Q: The target is a FrmR family DNA-binding transcriptional regulator from Alteromonadaceae.

Target sequence: MAHIKNNQQALLTRVKKIRGQLNAVEKSLTEDTECLAILQQVTAIKGAVNGLMTTILDDHIRAHLGNPELTETQRSEEIDALSKLLKSYLR

Starting minibinder: HEEKIKKALKVIKEVAEELLEKAEANAELGGDKEEFENDLNLALTLRRILKYIVGYYPKDVNPEEVKEVKEKVNKVIRRLVELIKQ

Backbone model:
């Protein structure tokens, strides 16, 4: 059925919303919009991107480290990739 | 195996410590609930990662190191839940 496609579509909808938020910032910059209002818009975008990132990370972990059918080599490589990804989040 | 697992446990601990510091700073600045919720989701993912690592490599992990990491992750989860409820 379409449940997997619906999850993908929900993620794409999140991306489209973020893109719309960025378009609004671009418009605000070309208009006489107060700087603090633009900063609030950017702050909201930062939160939305962080929420998207944590959702994708959790989905990835469940699909990869959580998959009992992975080989030992695949699992070991996923752990190494995960360490690198989490380190980049700290920045 | 053991070296990669050690590295992963260290990074999980470091991220949990950073999230706790971030949560306390956020609380002092008035508390942004969306930010708390994003950080809680990450902390819960850290706990899930730790559970998978220990489940797949029970003989390759240092039990004392696992205990320390688990305590750090659980501490930040509890704190974020408290802050969201306020």
């Amino acid at each position: 059925m379409a449940h997997i496609k619906n999850n993908q579509q929900a993620l794409l909808t999140r991306v489209k919303k973020i893109r719309g938020q960025l378009n609004a910032v671009e418009k605000s910059l070309t208009e006489d919009t107060e700087c603090l209002a633009i900063l609030q818009q950017v702050t909201a975008i930062k939160g939305a991107v962080n929420g998207l990132m944590t959702t994708i990370l959790d989905d990835h972990i469940r699909a990869h480290l959580g998959n009992p059918e992975l080989t030992e080599t695949q699992r070991s490589e996923e752990i190494d990739a995960l360490s690198k990804l989490l380190k980049s989040y700290l920045r | 195996h053991e070296e990669k697992i050690k590295k992963a446990l260290k990074v999980i601990k470091e991220v949990a410590e950073e999230l706790l510091e971030k949560a306390e700073a956020n609380a002092e600045l008035g508390g942004d609930k969306e930010e708390f919720e994003n950080d809680l989701n990450l902390a819960l993912t850290l706990r899930r990662i730790l559970k998978y690592i220990v489940g797949y490599y029970p003989k390759d992990v240092n039990p004392e190191e696992v205990k320390e990491v688990k305590e750090k992750v659980n501490k930040v989860i509890r704190r974020l839940v408290e802050l969201i409820k306020q």

A: All structures here are modeled, so every effect on binding is a prediction rather than a measurement.

Q: With the starting binder as the baseline, what do p.Arg48Lys and p.Tyr56Phe in its second helix do?

A: The variant underperforms in silico and is set aside. Lys48 keeps the salt bridge to target Asp58 but loses arginine's packing against target Arg62, whose positive charge remains close. Phe56 still meets target Arg75 and adds Gly66 and Pro68. Binder Thr45 also loses its hydrogen bond to Asp58, so a looser fit there may outweigh the added packing.

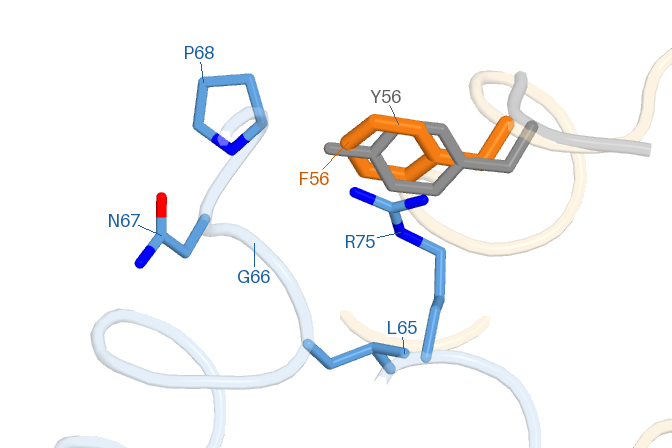
Binder change p.Tyr56Phe is shown near target Gly66, Pro68 and Arg75, with the old side chain gray, the new one orange and target residues blue. The close-ups each come from a single predicted structure, whose polar contacts are dashed; the text goes by what most predictions agree on, which may be fewer bonds.

Q: What about p.Glu14Leu, p.Leu42Val and p.Tyr56Met?

A: Predicted affinity is far lower, and the baseline stays. No reliable bound arrangement emerges. In the baseline, binder Leu42 rests against target Tyr89 and binder Tyr56 against target Arg75, while Glu14 in the first helix only grazes target Leu90. Disturbing two separate supports on the second helix may be too much.

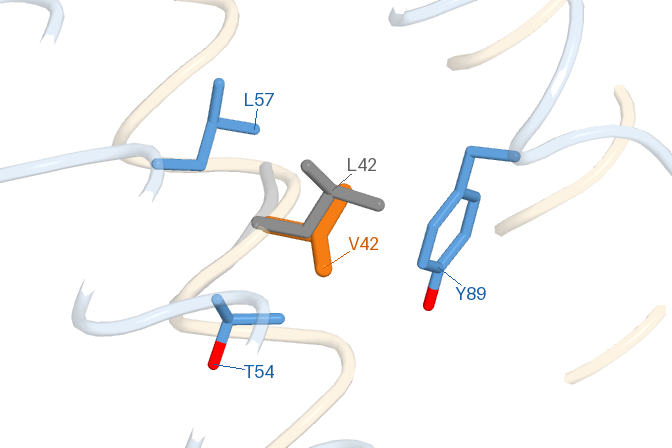
The p.Leu42Val change is overlaid on the baseline pose beside target Thr54, Leu57 and Tyr89.

Q: And p.Leu42Val paired with p.Ala8Asp?

A: Computed binding goes down, so neither is kept. Ala8, in the binder's first helix, lightly brushes target Ile79 and Ser83. Aspartate reaches Ile79 but puts a negative charge beside target Asp80, probably an unfavorable pairing. Val42 keeps target Tyr89 and adds Thr54, while binder Val11 loses target Leu86 and binder Thr45 loses its hydrogen bond.

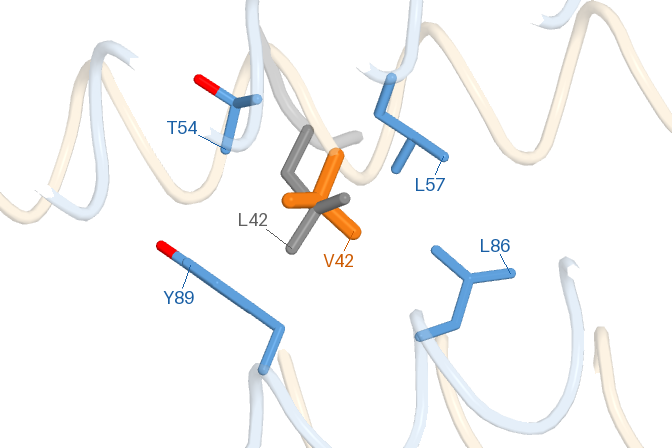
The p.Leu42Val change appears among target Thr54, Leu57, Leu86 and Tyr89.

Q: How do p.Glu34Leu, p.Leu46His and p.Tyr56Lys fare?

A: This variant is expected to be a much weaker binder and is dropped. It cannot be placed on the target with confidence. Of these second-helix residues, Glu34 originally skims target Gly47 and Ala48, Leu46 meets target Leu86, and Tyr56 meets target Arg75. Polar histidine may suit Leu86 poorly, and lysine could repel Arg75.

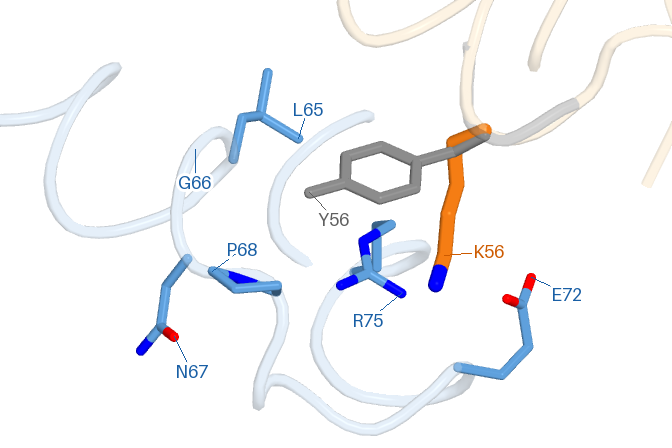
The p.Tyr56Lys change is overlaid on the baseline pose near target Pro68, Glu72 and Arg75.

Q: What happens with p.Glu18Lys and p.Asn41Gly?

A: The variant outperforms in silico and becomes the baseline. In the first helix, Glu18 simply lies against target Leu90. Lys18 keeps that contact and hydrogen bonds to the backbone of target Tyr89 and Leu90, plausibly because its amine can donate to carbonyl oxygens as glutamate cannot. In the second helix, Gly41 gives up asparagine's marginal contact with target Thr54. The new bonds may explain the gain, but neither change is tested alone.

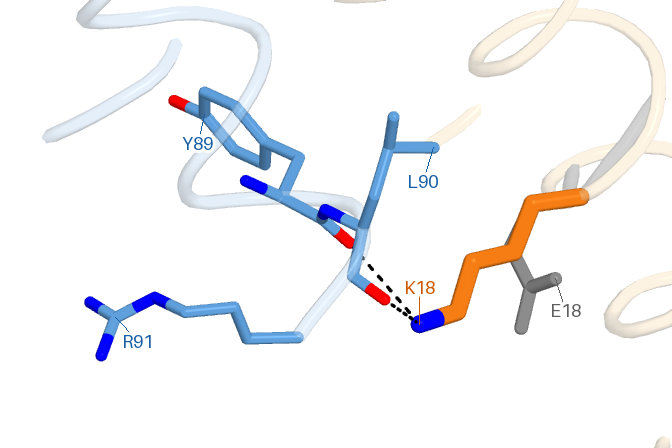
The p.Glu18Lys change is shown beside target Tyr89, Leu90 and Arg91.

Q: From there, what do p.Lys7Glu and p.Arg48Ile do?

A: Predicted affinity is lower, leaving the baseline in place. First-helix position 7 trades packing against target Ser83 for a salt bridge with Lys87. Ile48, however, hardly reaches the target, and both arginine's salt bridge and binder Thr45's hydrogen bond to target Asp58 disappear. Leaving that acid without its partners is the likelier cost.

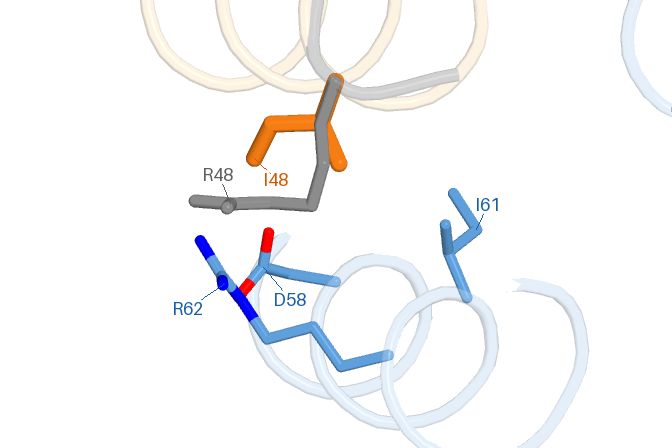
The p.Arg48Ile change is drawn with target Asp58, Ile61 and Arg62.

Q: What about p.Ile49Leu and p.Tyr57Leu?

A: Computed binding goes down sharply, and both are discarded. Tyr57, in the loop after the binder's second helix, hydrogen bonds to target Glu72 and lies against Arg75 and Ile79; leucine holds none of these. Nearby, Leu49 keeps target Ile61 but loses Leu82. Reach and shape seem to matter here beyond hydrophobicity alone.

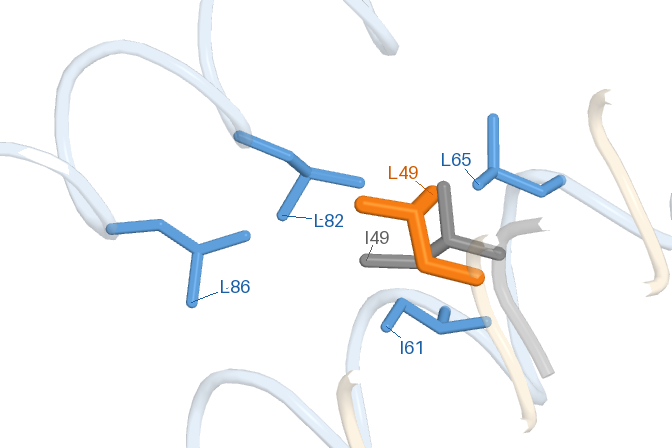
The p.Ile49Leu change appears among target Ile61, Leu65, Leu82 and Leu86.

Q: And p.Leu42Gln, p.Arg48His and p.Tyr52Leu?

A: The variant underperforms badly in silico and is not kept. Its placement is too uncertain to assign new contacts. Baseline Tyr52 covers target Ile61, Leu65 and Gly66, so shrinking it while altering the partners of target Tyr89 and Asp58 plausibly undermines much of the second helix's binding face.

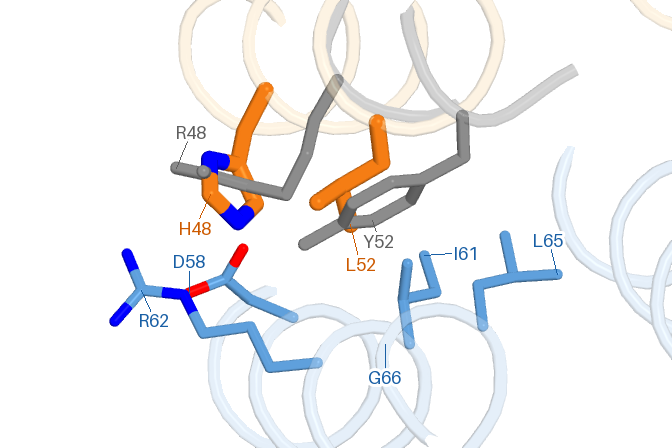
The changes p.Arg48His and p.Tyr52Leu are shown with target Asp58, Ile61, Arg62 and Leu65.

Q: How do p.Glu14Phe, p.Val15Arg and p.Leu46Met compare?

A: They are expected to give a weaker binder, so the baseline holds. Phe14 loses glutamate's contact with target Leu90. Arg15 hydrogen bonds to the backbone of target Leu86, Lys87 and Leu90 but gives up valine's packing against Leu86, which binder Met46 still touches. Binder Lys18 loses Leu90 and binder Leu42 loses target Tyr89, suggesting that the new bonds come at the expense of existing contacts.

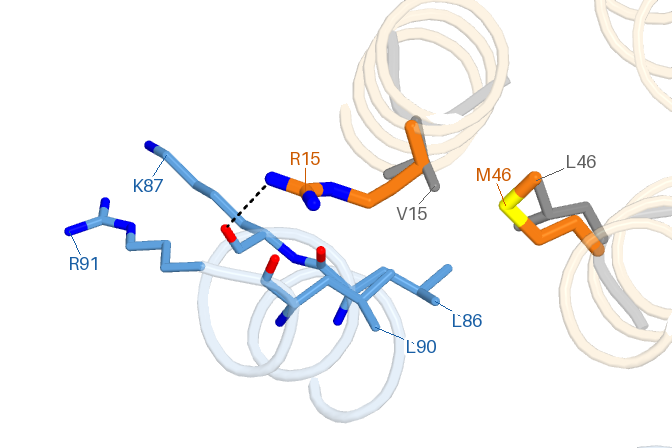
The changes p.Val15Arg and p.Leu46Met appear beside target Leu86, Lys87 and Leu90.

Q: What if p.Glu14Phe comes with p.Glu34Tyr and p.Asn38Leu?

A: Predicted affinity is much lower, and nothing carries forward. The variant has no dependable modeled pose. In the baseline's second helix, Glu34 touches target Gly47, and Asn38 hydrogen bonds to that glycine's backbone while contacting target Asn50. A leucine side chain cannot make that bond, and tyrosine may crowd the site.

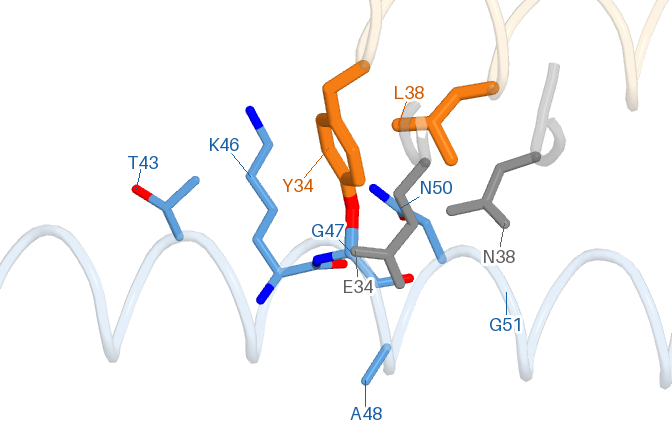
The changes p.Asn38Leu and p.Glu34Tyr are drawn near target Gly47, Ala48, Asn50 and Gly51.

Q: What comes of p.Lys4Val, p.Leu42Gln and p.Arg48Gln?

A: Computed binding goes down, so the baseline remains. Val4, in the first helix, meets target Ile79 and Asp80 but lacks lysine's hydrogen bond to Ser76. Gln42 contacts target Thr54 instead of Tyr89, and Gln48 touches target Ile61 and Arg62 without the Asp58 salt bridge. Any of these losses could contribute.

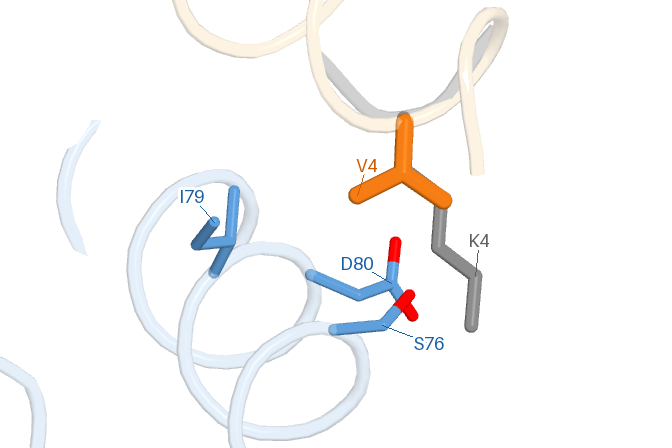
The p.Lys4Val change is shown with target Ser76, Ile79 and Asp80.

Q: What about p.Lys7Glu, p.Ala8Leu and p.Glu34Gln?

A: Predicted affinity is higher, and all three join the baseline. Leu8 nestles against target Ile79, Leu82 and Ser83, apparently filling room that alanine leaves empty. Glu7 again exchanges target Ser83 for a salt bridge with Lys87, and Gln34 keeps target Gly47. Binder Lys4 also gains a salt bridge to target Asp80. Fuller packing and complementary charges probably help, though their shares cannot be separated.

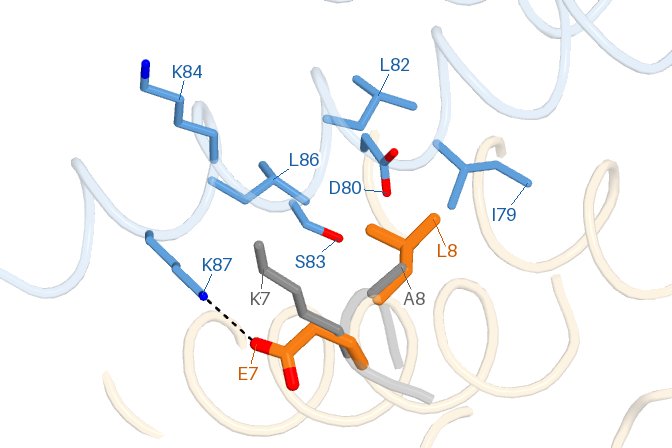
The changes p.Ala8Leu and p.Lys7Glu appear beside target Ile79, Leu82, Ser83 and Lys87.

Q: And p.Lys51Glu, p.Glu64Lys and p.Lys85Ala?

A: This variant underperforms in silico and is set aside. Binder position 51 lies in the second helix and the others in the third, and none steadily contacts the target before or after. Some packing shifts elsewhere, with binder Ile49 trading target Leu82 for Leu65, but the contacts offer no clear explanation.

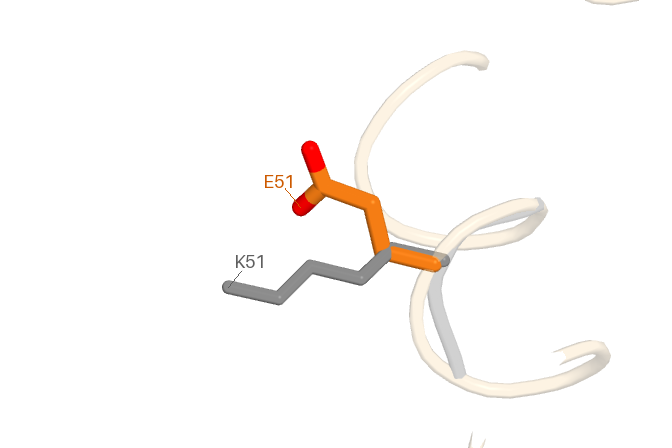
The p.Lys51Glu change is shown with no target residue close enough to draw.

Q: How do p.Leu8Thr, p.Asn38Gln and p.Leu42Phe fare?

A: A far weaker binder is expected, so the baseline stands. Thr8 retains target Ile79 but loses Leu82 and Ser83. Gln38 keeps the backbone bond to target Gly47 while losing Asn50, and Phe42 spreads from target Tyr89 onto Leu57 and Leu86. The smaller, more polar threonine may underfill its site, and the bulky ring may alter how the helix sits.

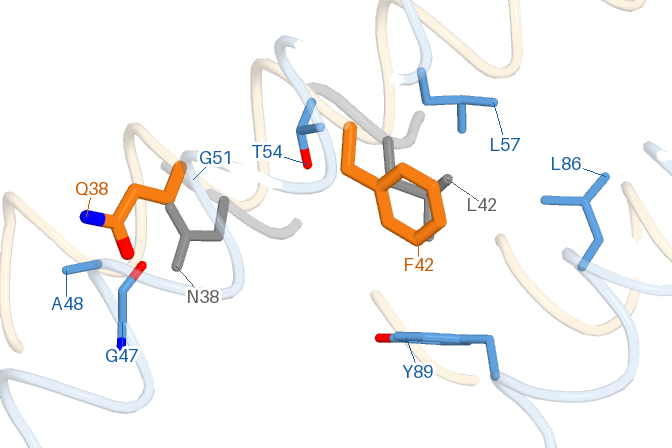
The changes p.Asn38Gln and p.Leu42Phe are drawn with target Gly47, Leu57, Leu86 and Tyr89.

Q: What do p.Glu7Leu, p.Ile53Leu and p.Tyr57Phe do?

A: Predicted affinity is about the same, and the baseline is retained. Leu7 swaps the salt bridge with target Lys87 for contact with Ser83. Second-helix Leu53 keeps target Ile79 but loses Leu65. Phe57 loses target Glu72 yet still covers Arg75 and Ile79, hinting that the ring matters more than the hydroxyl. New hydrogen bonds from binder His1 and Tyr56 to target Ser76 and Gly66, respectively, may also compensate.

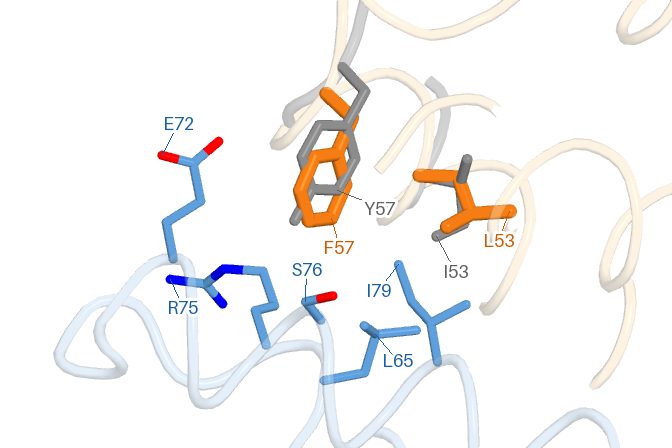
The changes p.Tyr57Phe and p.Ile53Leu appear near target Leu65, Glu72, Arg75 and Ile79.

Q: What happens with p.Val11Thr and p.Tyr57Glu?

A: Computed binding goes down, and neither is adopted. Thr11, in the first helix, keeps valine's contacts with target Leu86 and Lys87. Glu57 forms a salt bridge with target Arg75 but gives up the ring's packing and the hydrogen bond to Glu72. That may be a poor exchange, although threonine could share the blame.

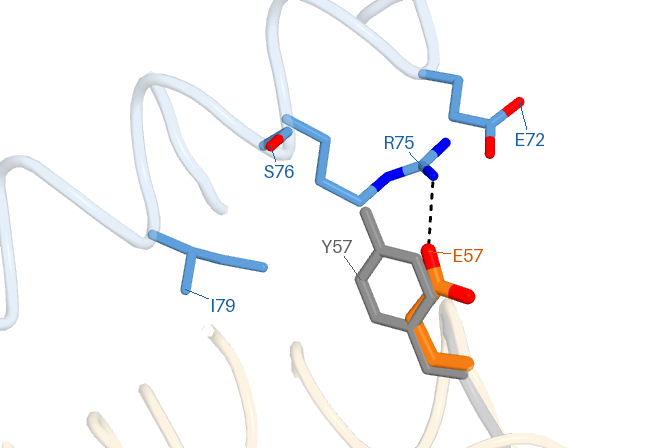
The p.Tyr57Glu change is shown beside target Glu72, Arg75, Ser76 and Ile79.

Q: And p.Val11Thr with p.Gly55Lys?

A: The pair underperforms in silico, leaving the baseline as it is. Second-helix position 55 has no stable target contact with either residue. Thr11 again meets target Leu86 and Lys87, where a hydroxyl may be costly to bury. Replacing glycine could also act indirectly, since binder Thr45, Arg48 and Ile53 each lose some packing.

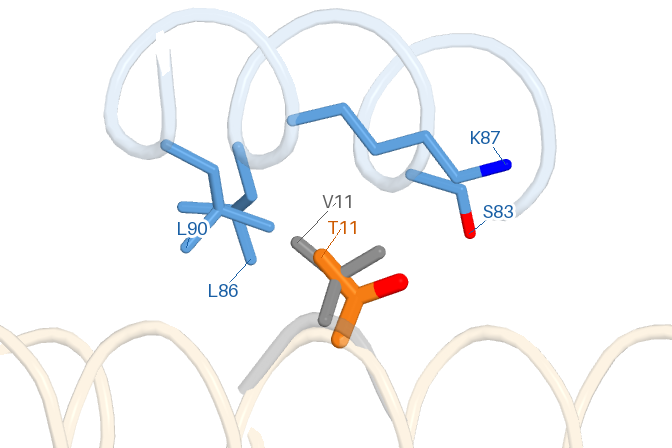
The p.Val11Thr change appears among target Ser83, Leu86, Lys87 and Leu90.

Q: What about p.His1Ser and p.Glu65Asp?

A: Computed binding is essentially unchanged, and the baseline stays. The binder's terminal His1 only grazes target Glu72, and neither Ser1 nor either acid at third-helix position 65 makes lasting contact. Binder Ile53 loses target Leu65 and Ile79 without evident cost, a caution against reading much into every lost contact.

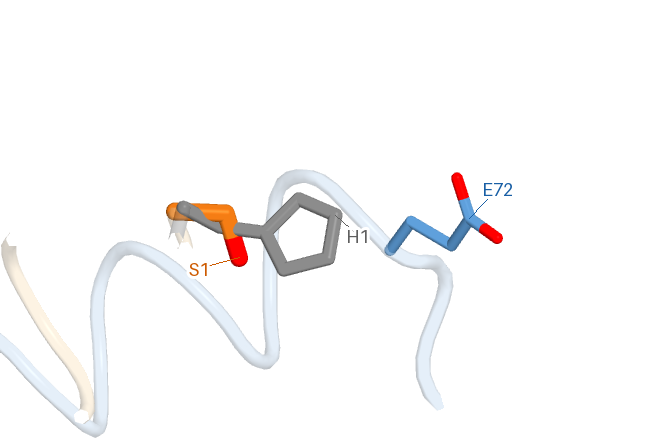
The p.His1Ser change is drawn with target Glu72.

Q: Which design is best overall?

A: It is the one carrying p.Lys7Glu, p.Ala8Leu, p.Glu18Lys, p.Glu34Gln and p.Asn41Gly. It is expected to be a stronger binder than the start, and its interface is modeled with confidence.

Final sequence: HEEKIKELLKVIKEVAEKLLEKAEANAELGGDKQEFENDLGLALTLRRILKYIVGYYPKDVNPEEVKEVKEKVNKVIRRLVELIKQ

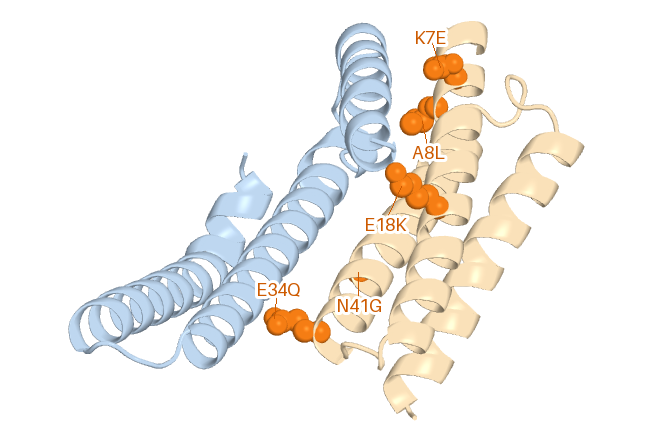
The whole final complex shows the target in pale blue and the binder in pale orange, with side chains that differ from the start as orange spheres.

Q: What does this target want from a binder?

A: The predictions favor a fitted hydrophobic face across two helices, although every variant combines changes, so individual preferences are inferred. Binder Leu8, Val11, Val15, Leu42, Leu46 and Ile49 cover target Ile61, Ile79, Leu82, Leu86, Tyr89 and Leu90. Aromatic rings at binder positions 52, 56 and 57 extend that face over target Leu65, Pro68 and Arg75.

Around it, they favor matched polar partners: binder Arg48 and Thr45 for target Asp58, binder Lys4 for target Ser76 and Asp80, and hydrogen bond donors at binder positions 18 and 38 for the target backbone at Leu90 and Gly47. Binder Glu7 suits target Lys87 but appears replaceable.

They disfavor variants that put polar residues into the hydrophobic face, resize Leu42, replace Arg48 or remove the aromatic rings, even when new contacts appear in exchange.